Scientist: The target is the TetR C-terminal Firmicutes type domain-containing transcriptional regulator from Paenibacillus yonginensis: MILKDALPQGRITGTGSLRTVVQTVFDVLARFRQYMTHPGNSRFEPLFEIAMQKQLYNLLLEWLSGETTNSPDKVETTAVVASWGIFGAAVQWSRDPLHSTSEMMVHRVSEVAAAALAPVLGE

The starting nanobody, numbered sequentially along its chain, is: EVQLVESGGGVVQPGGSLRLSCVASRIIFSSTIYAWYRQTPGNQRDWLATINSNGKTNYADSVKGRFTVSRDNAKNTVYLQMNSLRPEDTALYYCRDLRDSYWGQGTLVTVSS

Here is the predicted structure of the unmutated complex.
């Protein structure tokens, strides 16, 4: 699994490894965009995007479930929102031919994601 | 195609113990997160305990210290050890696969004199 392979322990363990996952999502989508400029490849875009978001959701779900005494409902909702937010920002960024650097966007997205996760992690 | 089958429910006196089992039919049992819930008639399902793929556990305050969740990956089984049972623990108990949001059919626990 692409996202899992980018992590030293195969899972998210804190804000540092969260940033690593976010950076990996941005890098993979940038590379995928170069591939999708080829005629005939665009039909696979929805499948790739769904798989990437699902991987991100699973990594977040695993992390949050091990770090909190909150109910699974709150943990699941937080993981859903954060994974779609990170993924959506990366997709939008990757499609803009005038986008900022991935480092700048990864920094911004990671700060927003950390804020979204804080209520579950701070408990 | 995932099936979760709970067992071990029954009738027990207050102060007694029961061990519930949840057998998963998936060959990828070790890569998912399981939780136990319970439900009384007319109410929503209440979360009790979670065990992640690394064996870390979390508990609702209402059962902490009395209930213990564990897993045996070799048997594709999750357990809920319930000690010091009280009449208010009477409920239908479910296990759930959190990764794919699959539920078992439940096993009934009745705590009565």
């Amino acid at each position: 699994m692409i996202l899992k392979d980018a992590l030293p322990q195969g899972r998210i363990t804190g804000t540092g490894s969260l940033r690593t996952v976010v950076q990996t999502v941005f890098d993979v989508l940038a590379r995928f965009r170069q591939y999708m400029t080829h005629p005939g490849n665009s039909r696979f875009e929805p499948l790739f995007e769904i798989a990437m978001q699902k991987q991100l959701y699973n990594l977040l779900l695993e992390w949050l479930s091990g770090e909190t005494t909150n109910s699974p409902d709150k943990v699941e909702t937080t993981a859903v929102v954060a994974s779609w937010g990170i993924f959506g920002a990366a997709v939008q960024w990757s499609r803009d031919p005038l986008h900022s650097t991935s480092e700048m966007m990864v920094h911004r997205v990671s700060e927003v994601a950390a804020a979204a996760l804080a209520p579950v992690l701070g408990e | 195609e995932v099936q979760l089958v709970e067992s071990g429910g029954g009738v027990v006196q207050p102060g007694g113990s029961l061990r519930l089992s949840c057998v998963a039919s998936r060959i990828i049992f070790s890569s998912t997160i399981y939780a136990w819930y319970r439900q009384t008639p007319g109410n929503q399902r209440d979360w009790l305990a979670t065990i992640n793929s690394n064996g870390k556990t979390n508990y609702a305050d209402s059962v902490k210290g009395r209930f213990t969740v564990s897993r045996d990956n070799a048997k594709n089984t999750v357990y809920l050890q319930m000690n010091s049972l009280r009449p208010e623990d009477t409920a239908l108990y479910y296990c759930r696969d959190l990764r794919d949001s699959y539920w078992g059919q439940g096993t009934l626990v009745t705590v009565s004199s």

Colleague: Every structure and every change in binding we discuss is computed, not measured.

Scientist: What happens with R99V and D100P in CDR3?

Colleague: The pair is expected to hurt. In the parent, R99 lies against target N58 and hydrogen-bonds through its backbone to target K54, which also forms a salt bridge with D100. Proline removes that negative charge and restricts the backbone. Either could matter, but the mutant has no reliable pose to inspect.

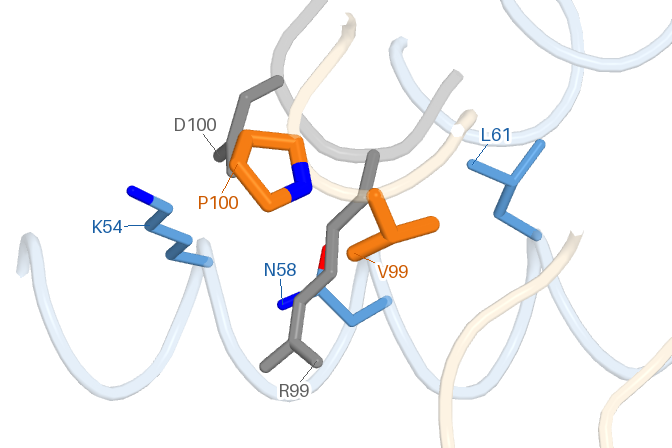
R99V and D100P near target K54, N58 and L61, with old side chains gray, new ones orange and target residues blue. Dashes in these pictures mark polar contacts in a single prediction; some don't hold up in repeat predictions, and the text doesn't count them.

Scientist: And I33N, K56H and R96T?

Colleague: That is a much poorer predicted binder. The parent's I33, in CDR1, rests on target L61, E62 and S65, while K56 in CDR2 pairs with target E67, and R96 in CDR3 with target E76. The mutant's placement is uncertain, but it gives up a hydrophobic side chain and positive charges that suit this acidic surface.

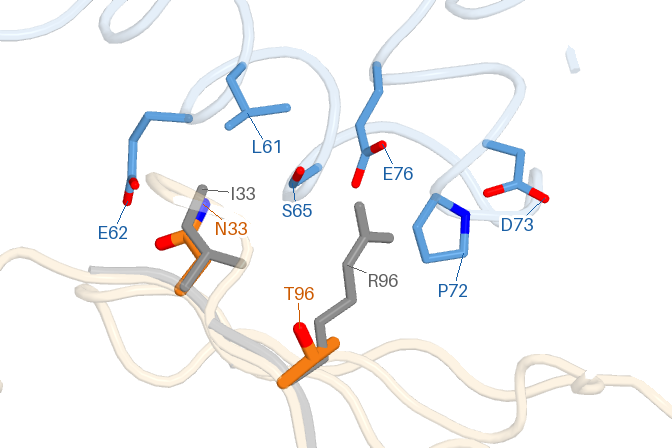
I33N and R96T, laid onto the parent's pose, with target L61, E62, S65, P72, D73 and E76.

Scientist: How about S53D with R96Y?

Colleague: The modelled interface deteriorates, and no dependable pose emerges. S53 in CDR2 hydrogen-bonds to target E62, which might repel an aspartate. Tyrosine, meanwhile, cannot replace R96's salt bridge to target E76.

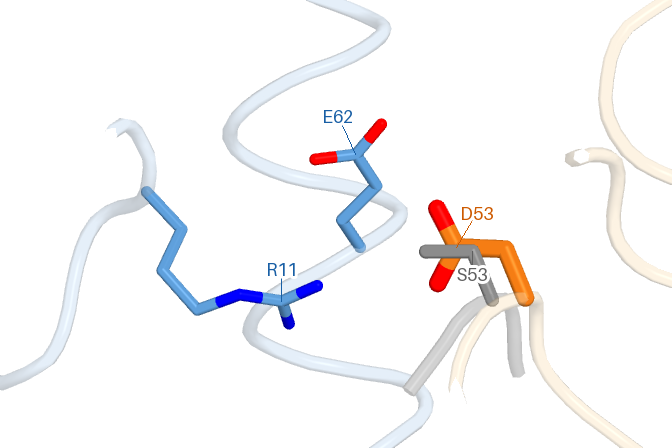
S53D beside target R11 and E62.

Scientist: Suppose we combine N52F, R96L and D100S.

Colleague: They are expected to hurt badly. N52 in CDR2 only grazes target E62 and G66, and without a trustworthy pose I can't say whether a ring fits there. The other changes remove CDR3's charged partners for target E76 and K54, a plausible cause.

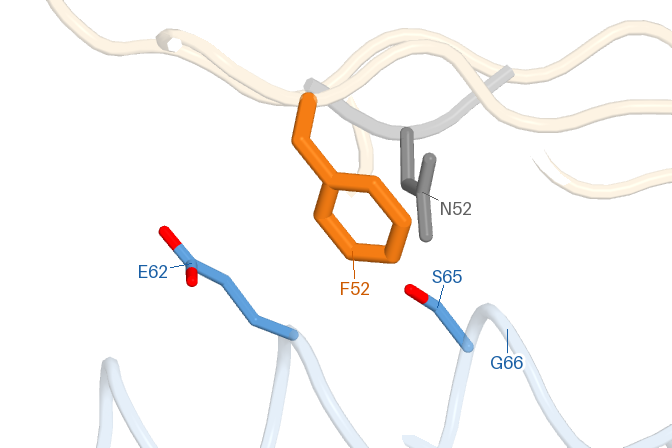
N52F with target E62, S65 and G66.

Scientist: What do N54G, L98K and D100E do?

Colleague: Predicted binding falls sharply, and the mutant finds no convincing position. Binder N54 hardly reaches target R11 and E62, but L98 sits on target P72, a nonpolar ring poorly suited to lysine's charge. Glutamate keeps D100's charge, though its extra length might misalign it with target K54.

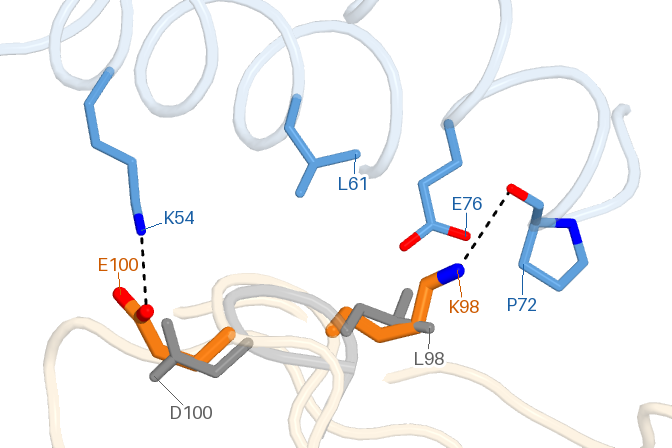
L98K and D100E with target K54, L61, P72 and E76.

Scientist: And N52H together with R96G?

Colleague: The modelled interface deteriorates severely, again with no reliable pose. Histidine puts a ring where N52 made only glancing contact, and glycine removes the side chain that paired with target E76. Every mutant so far lacking a positive charge at binder position 96 has fared worse, though each carries other changes.

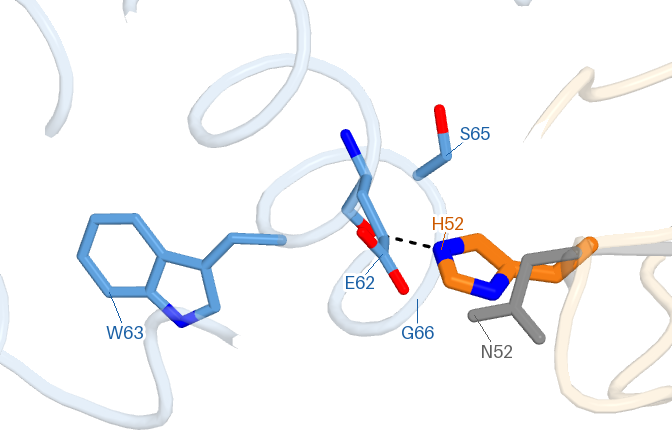
N52H with target E62, W63, S65 and G66.

Scientist: What about A35V and N54T?

Colleague: The modelled interface improves, so this becomes the parent. A35 in CDR1 had no steady contact, whereas valine reaches target P72. T54 settles against target R11, which asparagine only brushed, and binder L98 gains contact with target L61. Closer packing probably helps, though I can't divide the credit.

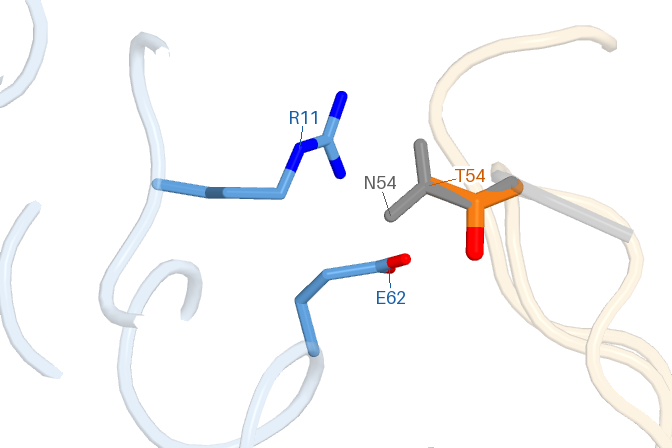
N54T beside target R11 and E62.

Scientist: From there, how do N52Y and N58D fare?

Colleague: They make a far poorer predicted binder, with an uncertain pose. In this parent, N52 hydrogen-bonds to target E62, and binder N58 to the backbone of the target loop at T68 and T69. Tyrosine may be too bulky, and aspartate lacks the amide that lets asparagine donate hydrogen bonds.

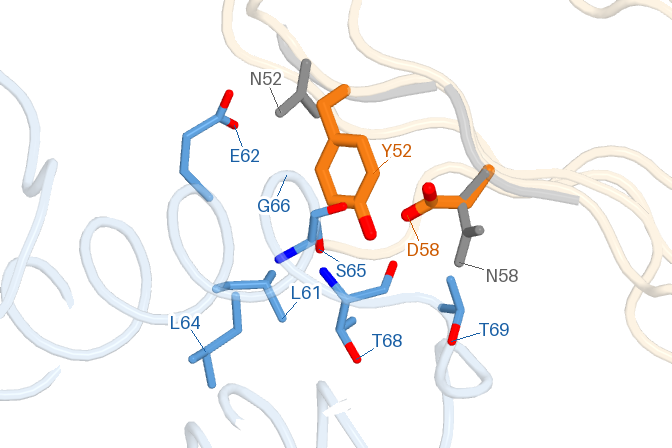
N52Y and N58D, laid onto the parent's pose, with target L61, E62, L64, S65, G66, T68 and T69.

Scientist: What if CDR3 takes R99N and S101G?

Colleague: That is expected to help, and both are carried forward. N99 keeps arginine's backbone bond to target K54, turns simple contact with target N58 into a hydrogen bond, and reaches target L61. The shorter amide seems to suit this helix. Position 101 has no steady contact either way, but glycine might let the loop adjust. Binder L98 gains a backbone bond to target Y57, and T50 meets target P72. Binder I33, T54 and K56 lose their respective contacts with target S65, R11 and E67.

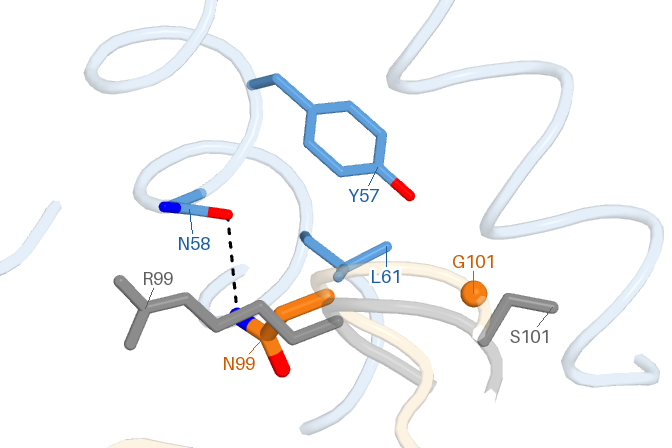
R99N and S101G with target Y57, N58 and L61.

Scientist: And N58A with D100G?

Colleague: The modelled interface deteriorates. Binder N58 lay against target T69 and hydrogen-bonded to the backbone of target N70, while alanine barely reaches that loop. Glycine gives up the salt bridge to target K54, and L98's bond to target Y57 also goes. Both new residues look too small to do the old jobs.

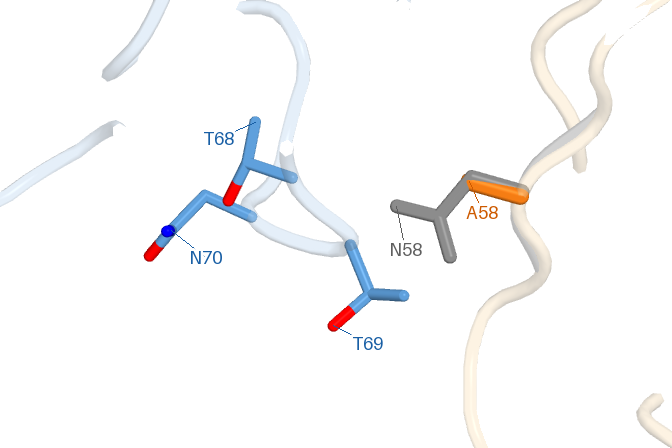
N58A with target T68, T69 and N70.

Scientist: How do S53V and D100L compare with the parent?

Colleague: They are expected to hurt a great deal. Valine touches target E62 but cannot hydrogen-bond as serine did, and leucine only skims target K54, with no salt bridge. Binder N58 also loses its bond to target N70. Offering hydrocarbon to charged partners is the likely problem.

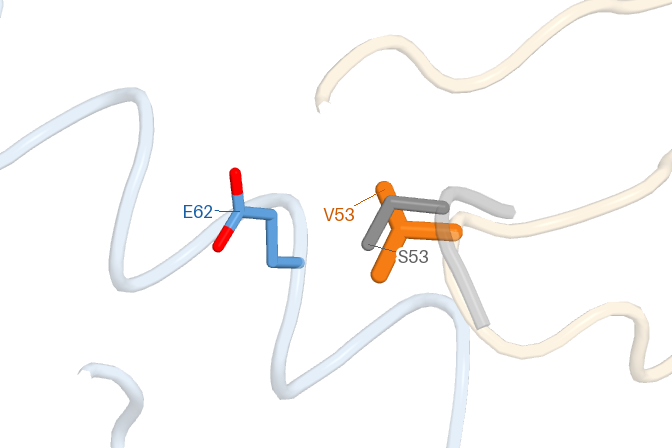
S53V against target E62.

Scientist: What about V35I and N99Y?

Colleague: This is a much poorer predicted binder. Isoleucine still rests on target P72. Tyrosine keeps contact with target K54, N58 and L61 and adds a hydrogen bond to target E62, but loses asparagine's bond to target N58. Binder N58 lets go of target N70, too. The added bulk may shift the fit enough to outweigh the new bond.

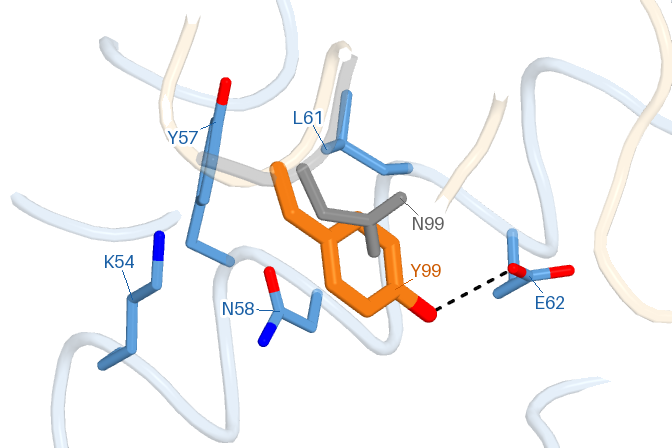
N99Y with target K54, Y57, N58, L61 and E62.

Scientist: Take I28D, N52L and R96K together.

Colleague: They give a better predicted binder, which becomes the parent. Leucine lies against target S65, where N52 had only a light touch. K96 preserves the salt bridge to target E76, suggesting that the charge matters more than arginine itself. Position 28 in CDR1 has no steady contact before or after. Framework W47 gains contact with target N70, while binder N58 loses its bond there and T50 leaves target P72.

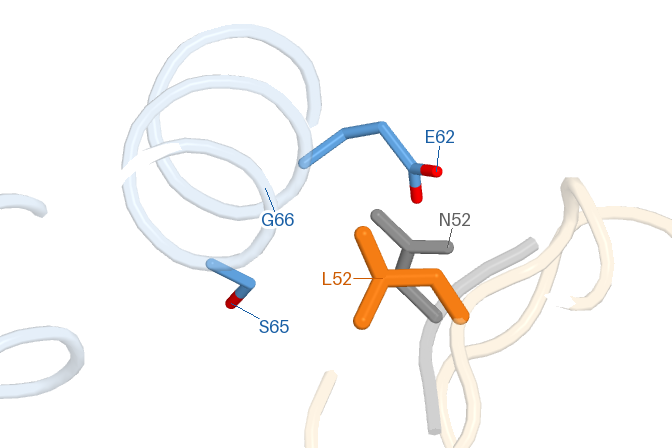
N52L with target E62, S65 and G66.

Scientist: And L52I with Y59L?

Colleague: Predicted binding is about unchanged, so the parent stays. Isoleucine extends leucine's contact with target S65 to E62 and G66, and binder N58 gains bonds to the backbone of target T69 and N70. Position 59 only grazes target T69 in either form. The extra contacts bring no clear gain, but either aliphatic residue seems acceptable at 52.

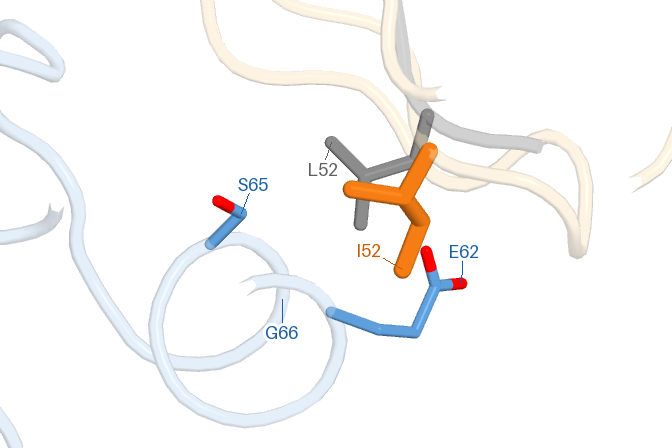
L52I with target E62, S65 and G66.

Scientist: What do L52K, N99S and D100Q give?

Colleague: The modelled interface deteriorates sharply. Lysine keeps leucine's contact with target S65 and adds a salt bridge to target E62, but binder W47 and K56 lose contacts with target N70 and G66, respectively. Serine loses N99's hold on target N58 and L61, and neutral glutamine barely meets target K54. The new salt bridge apparently cannot offset those losses.

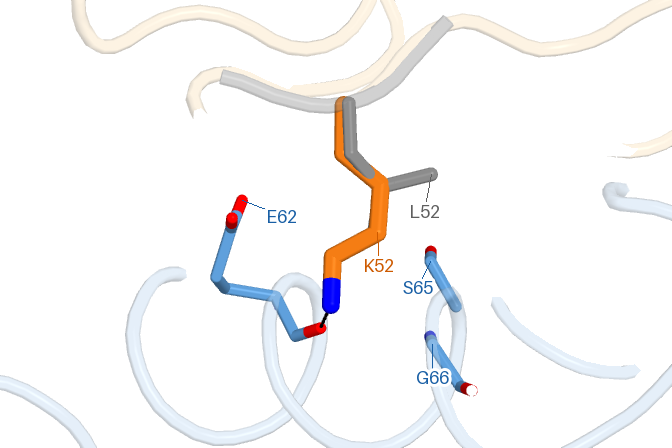
L52K with target E62, S65 and G66.

Scientist: How about Y34F, V35A and S53E?

Colleague: The modelled interface improves, and all three are kept. E53 gives up serine's hydrogen bond to target E62 and sits close to that like charge, but forms a salt bridge with target R11. That reach may be what the shorter aspartate lacked, although S53D came with R96Y. Position 34 has no steady contact in either form. Restoring A35 loosens contact with target P72, so valine there appears dispensable.

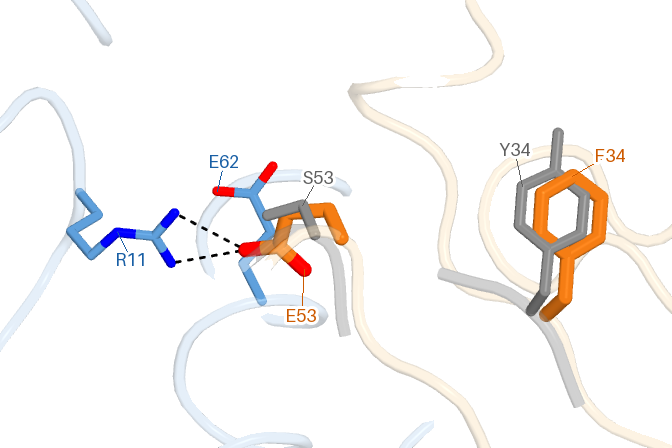
S53E and Y34F with target R11 and E62.

Scientist: And L52T with N99R?

Colleague: They are expected to hurt substantially. Threonine retains contact with target S65 and adds E62. Arginine makes a backbone bond to target K54, but loses asparagine's hydrogen bond to target N58 and its contact with L61. Binder E53 switches from target R11 to K4, and W47 and K56 lose contacts. This fits a preference for asparagine at 99, without isolating it.

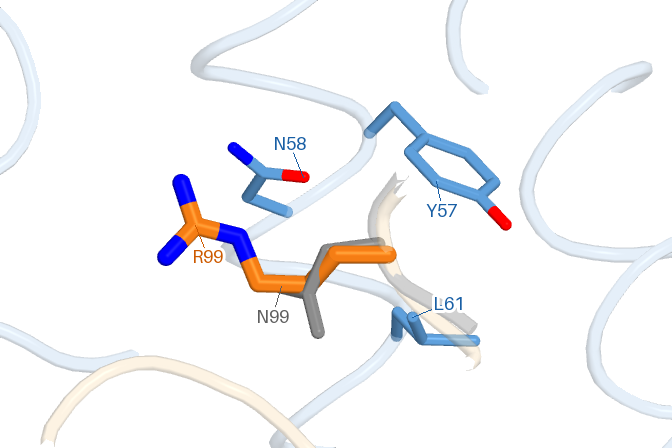
N99R with target Y57, N58 and L61.

Scientist: What happens with T54L and N99S?

Colleague: Predicted binding drops steeply. Leucine lies against target R11, which T54 only brushed, but binder E53 again trades R11 for target K4. Serine seems too short to replace N99's contacts with target N58 and L61, and neighbouring binder L98 loses L61 as well.

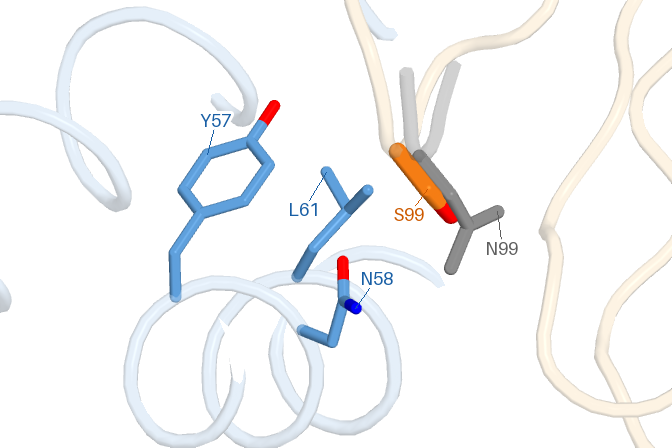
N99S with target Y57, N58 and L61.

Scientist: And I33M with L52E?

Colleague: That makes a far poorer predicted binder. Methionine keeps isoleucine's contacts with target L61 and E62 and adds S65. Glutamate touches target S65 as leucine did, while binder L98 loses target L61. The contacts alone hardly explain so large a drop, though another negative charge near target E62 could contribute.

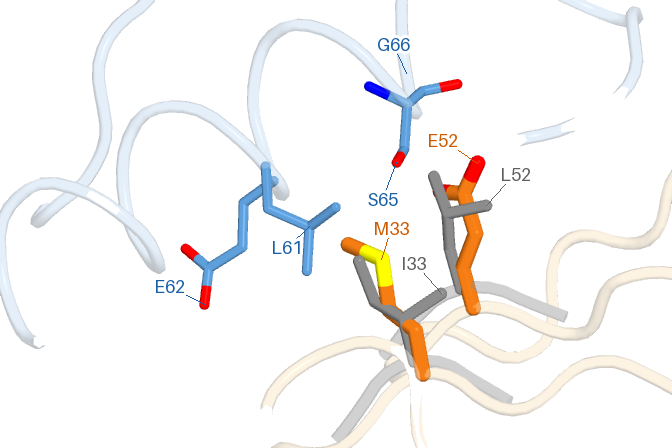
I33M and L52E with target L61, E62, S65 and G66.

Scientist: Which design comes out best overall?

Colleague: The parent that took Y34F, V35A and S53E. It is a far better predicted binder than the start, with a confidently modelled interface. Its net changes are I28D, Y34F, N52L, S53E, N54T, R96K, R99N and S101G, giving: EVQLVESGGGVVQPGGSLRLSCVASRIDFSSTIFAWYRQTPGNQRDWLATILETGKTNYADSVKGRFTVSRDNAKNTVYLQMNSLRPEDTALYYCKDLNDGYWGQGTLVTVSS

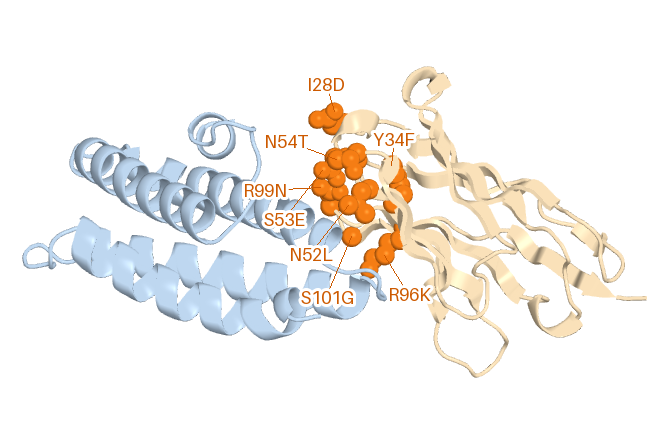
The final complex, with the target pale blue, the binder pale orange and side chains that differ from the start as orange spheres.

Scientist: So what does this target want from a binder?

Colleague: The predictions favor a CDR3 with a positive charge at 96 for target E76, leucine at 98 for target L61 and P72, asparagine at 99 for target N58 and L61, and aspartate at 100 for target K54. In CDR1, they favor isoleucine at 33 against target L61 and E62. In CDR2, they favor leucine or isoleucine at 52 over target S65, glutamate at 53 reaching target R11, and K56 and N58 hydrogen-bonding to the target backbone at G66 and T68. Framework Y37 bonds to target D73, and W47 covers target N70 to P72, though neither was varied.

They argue against removing the charge at binder position 96, replacing N99 or D100, or putting aromatic or charged residues at 52. Since every mutant combines changes, these preferences are inferences, and an added contact does not by itself mean better predicted binding.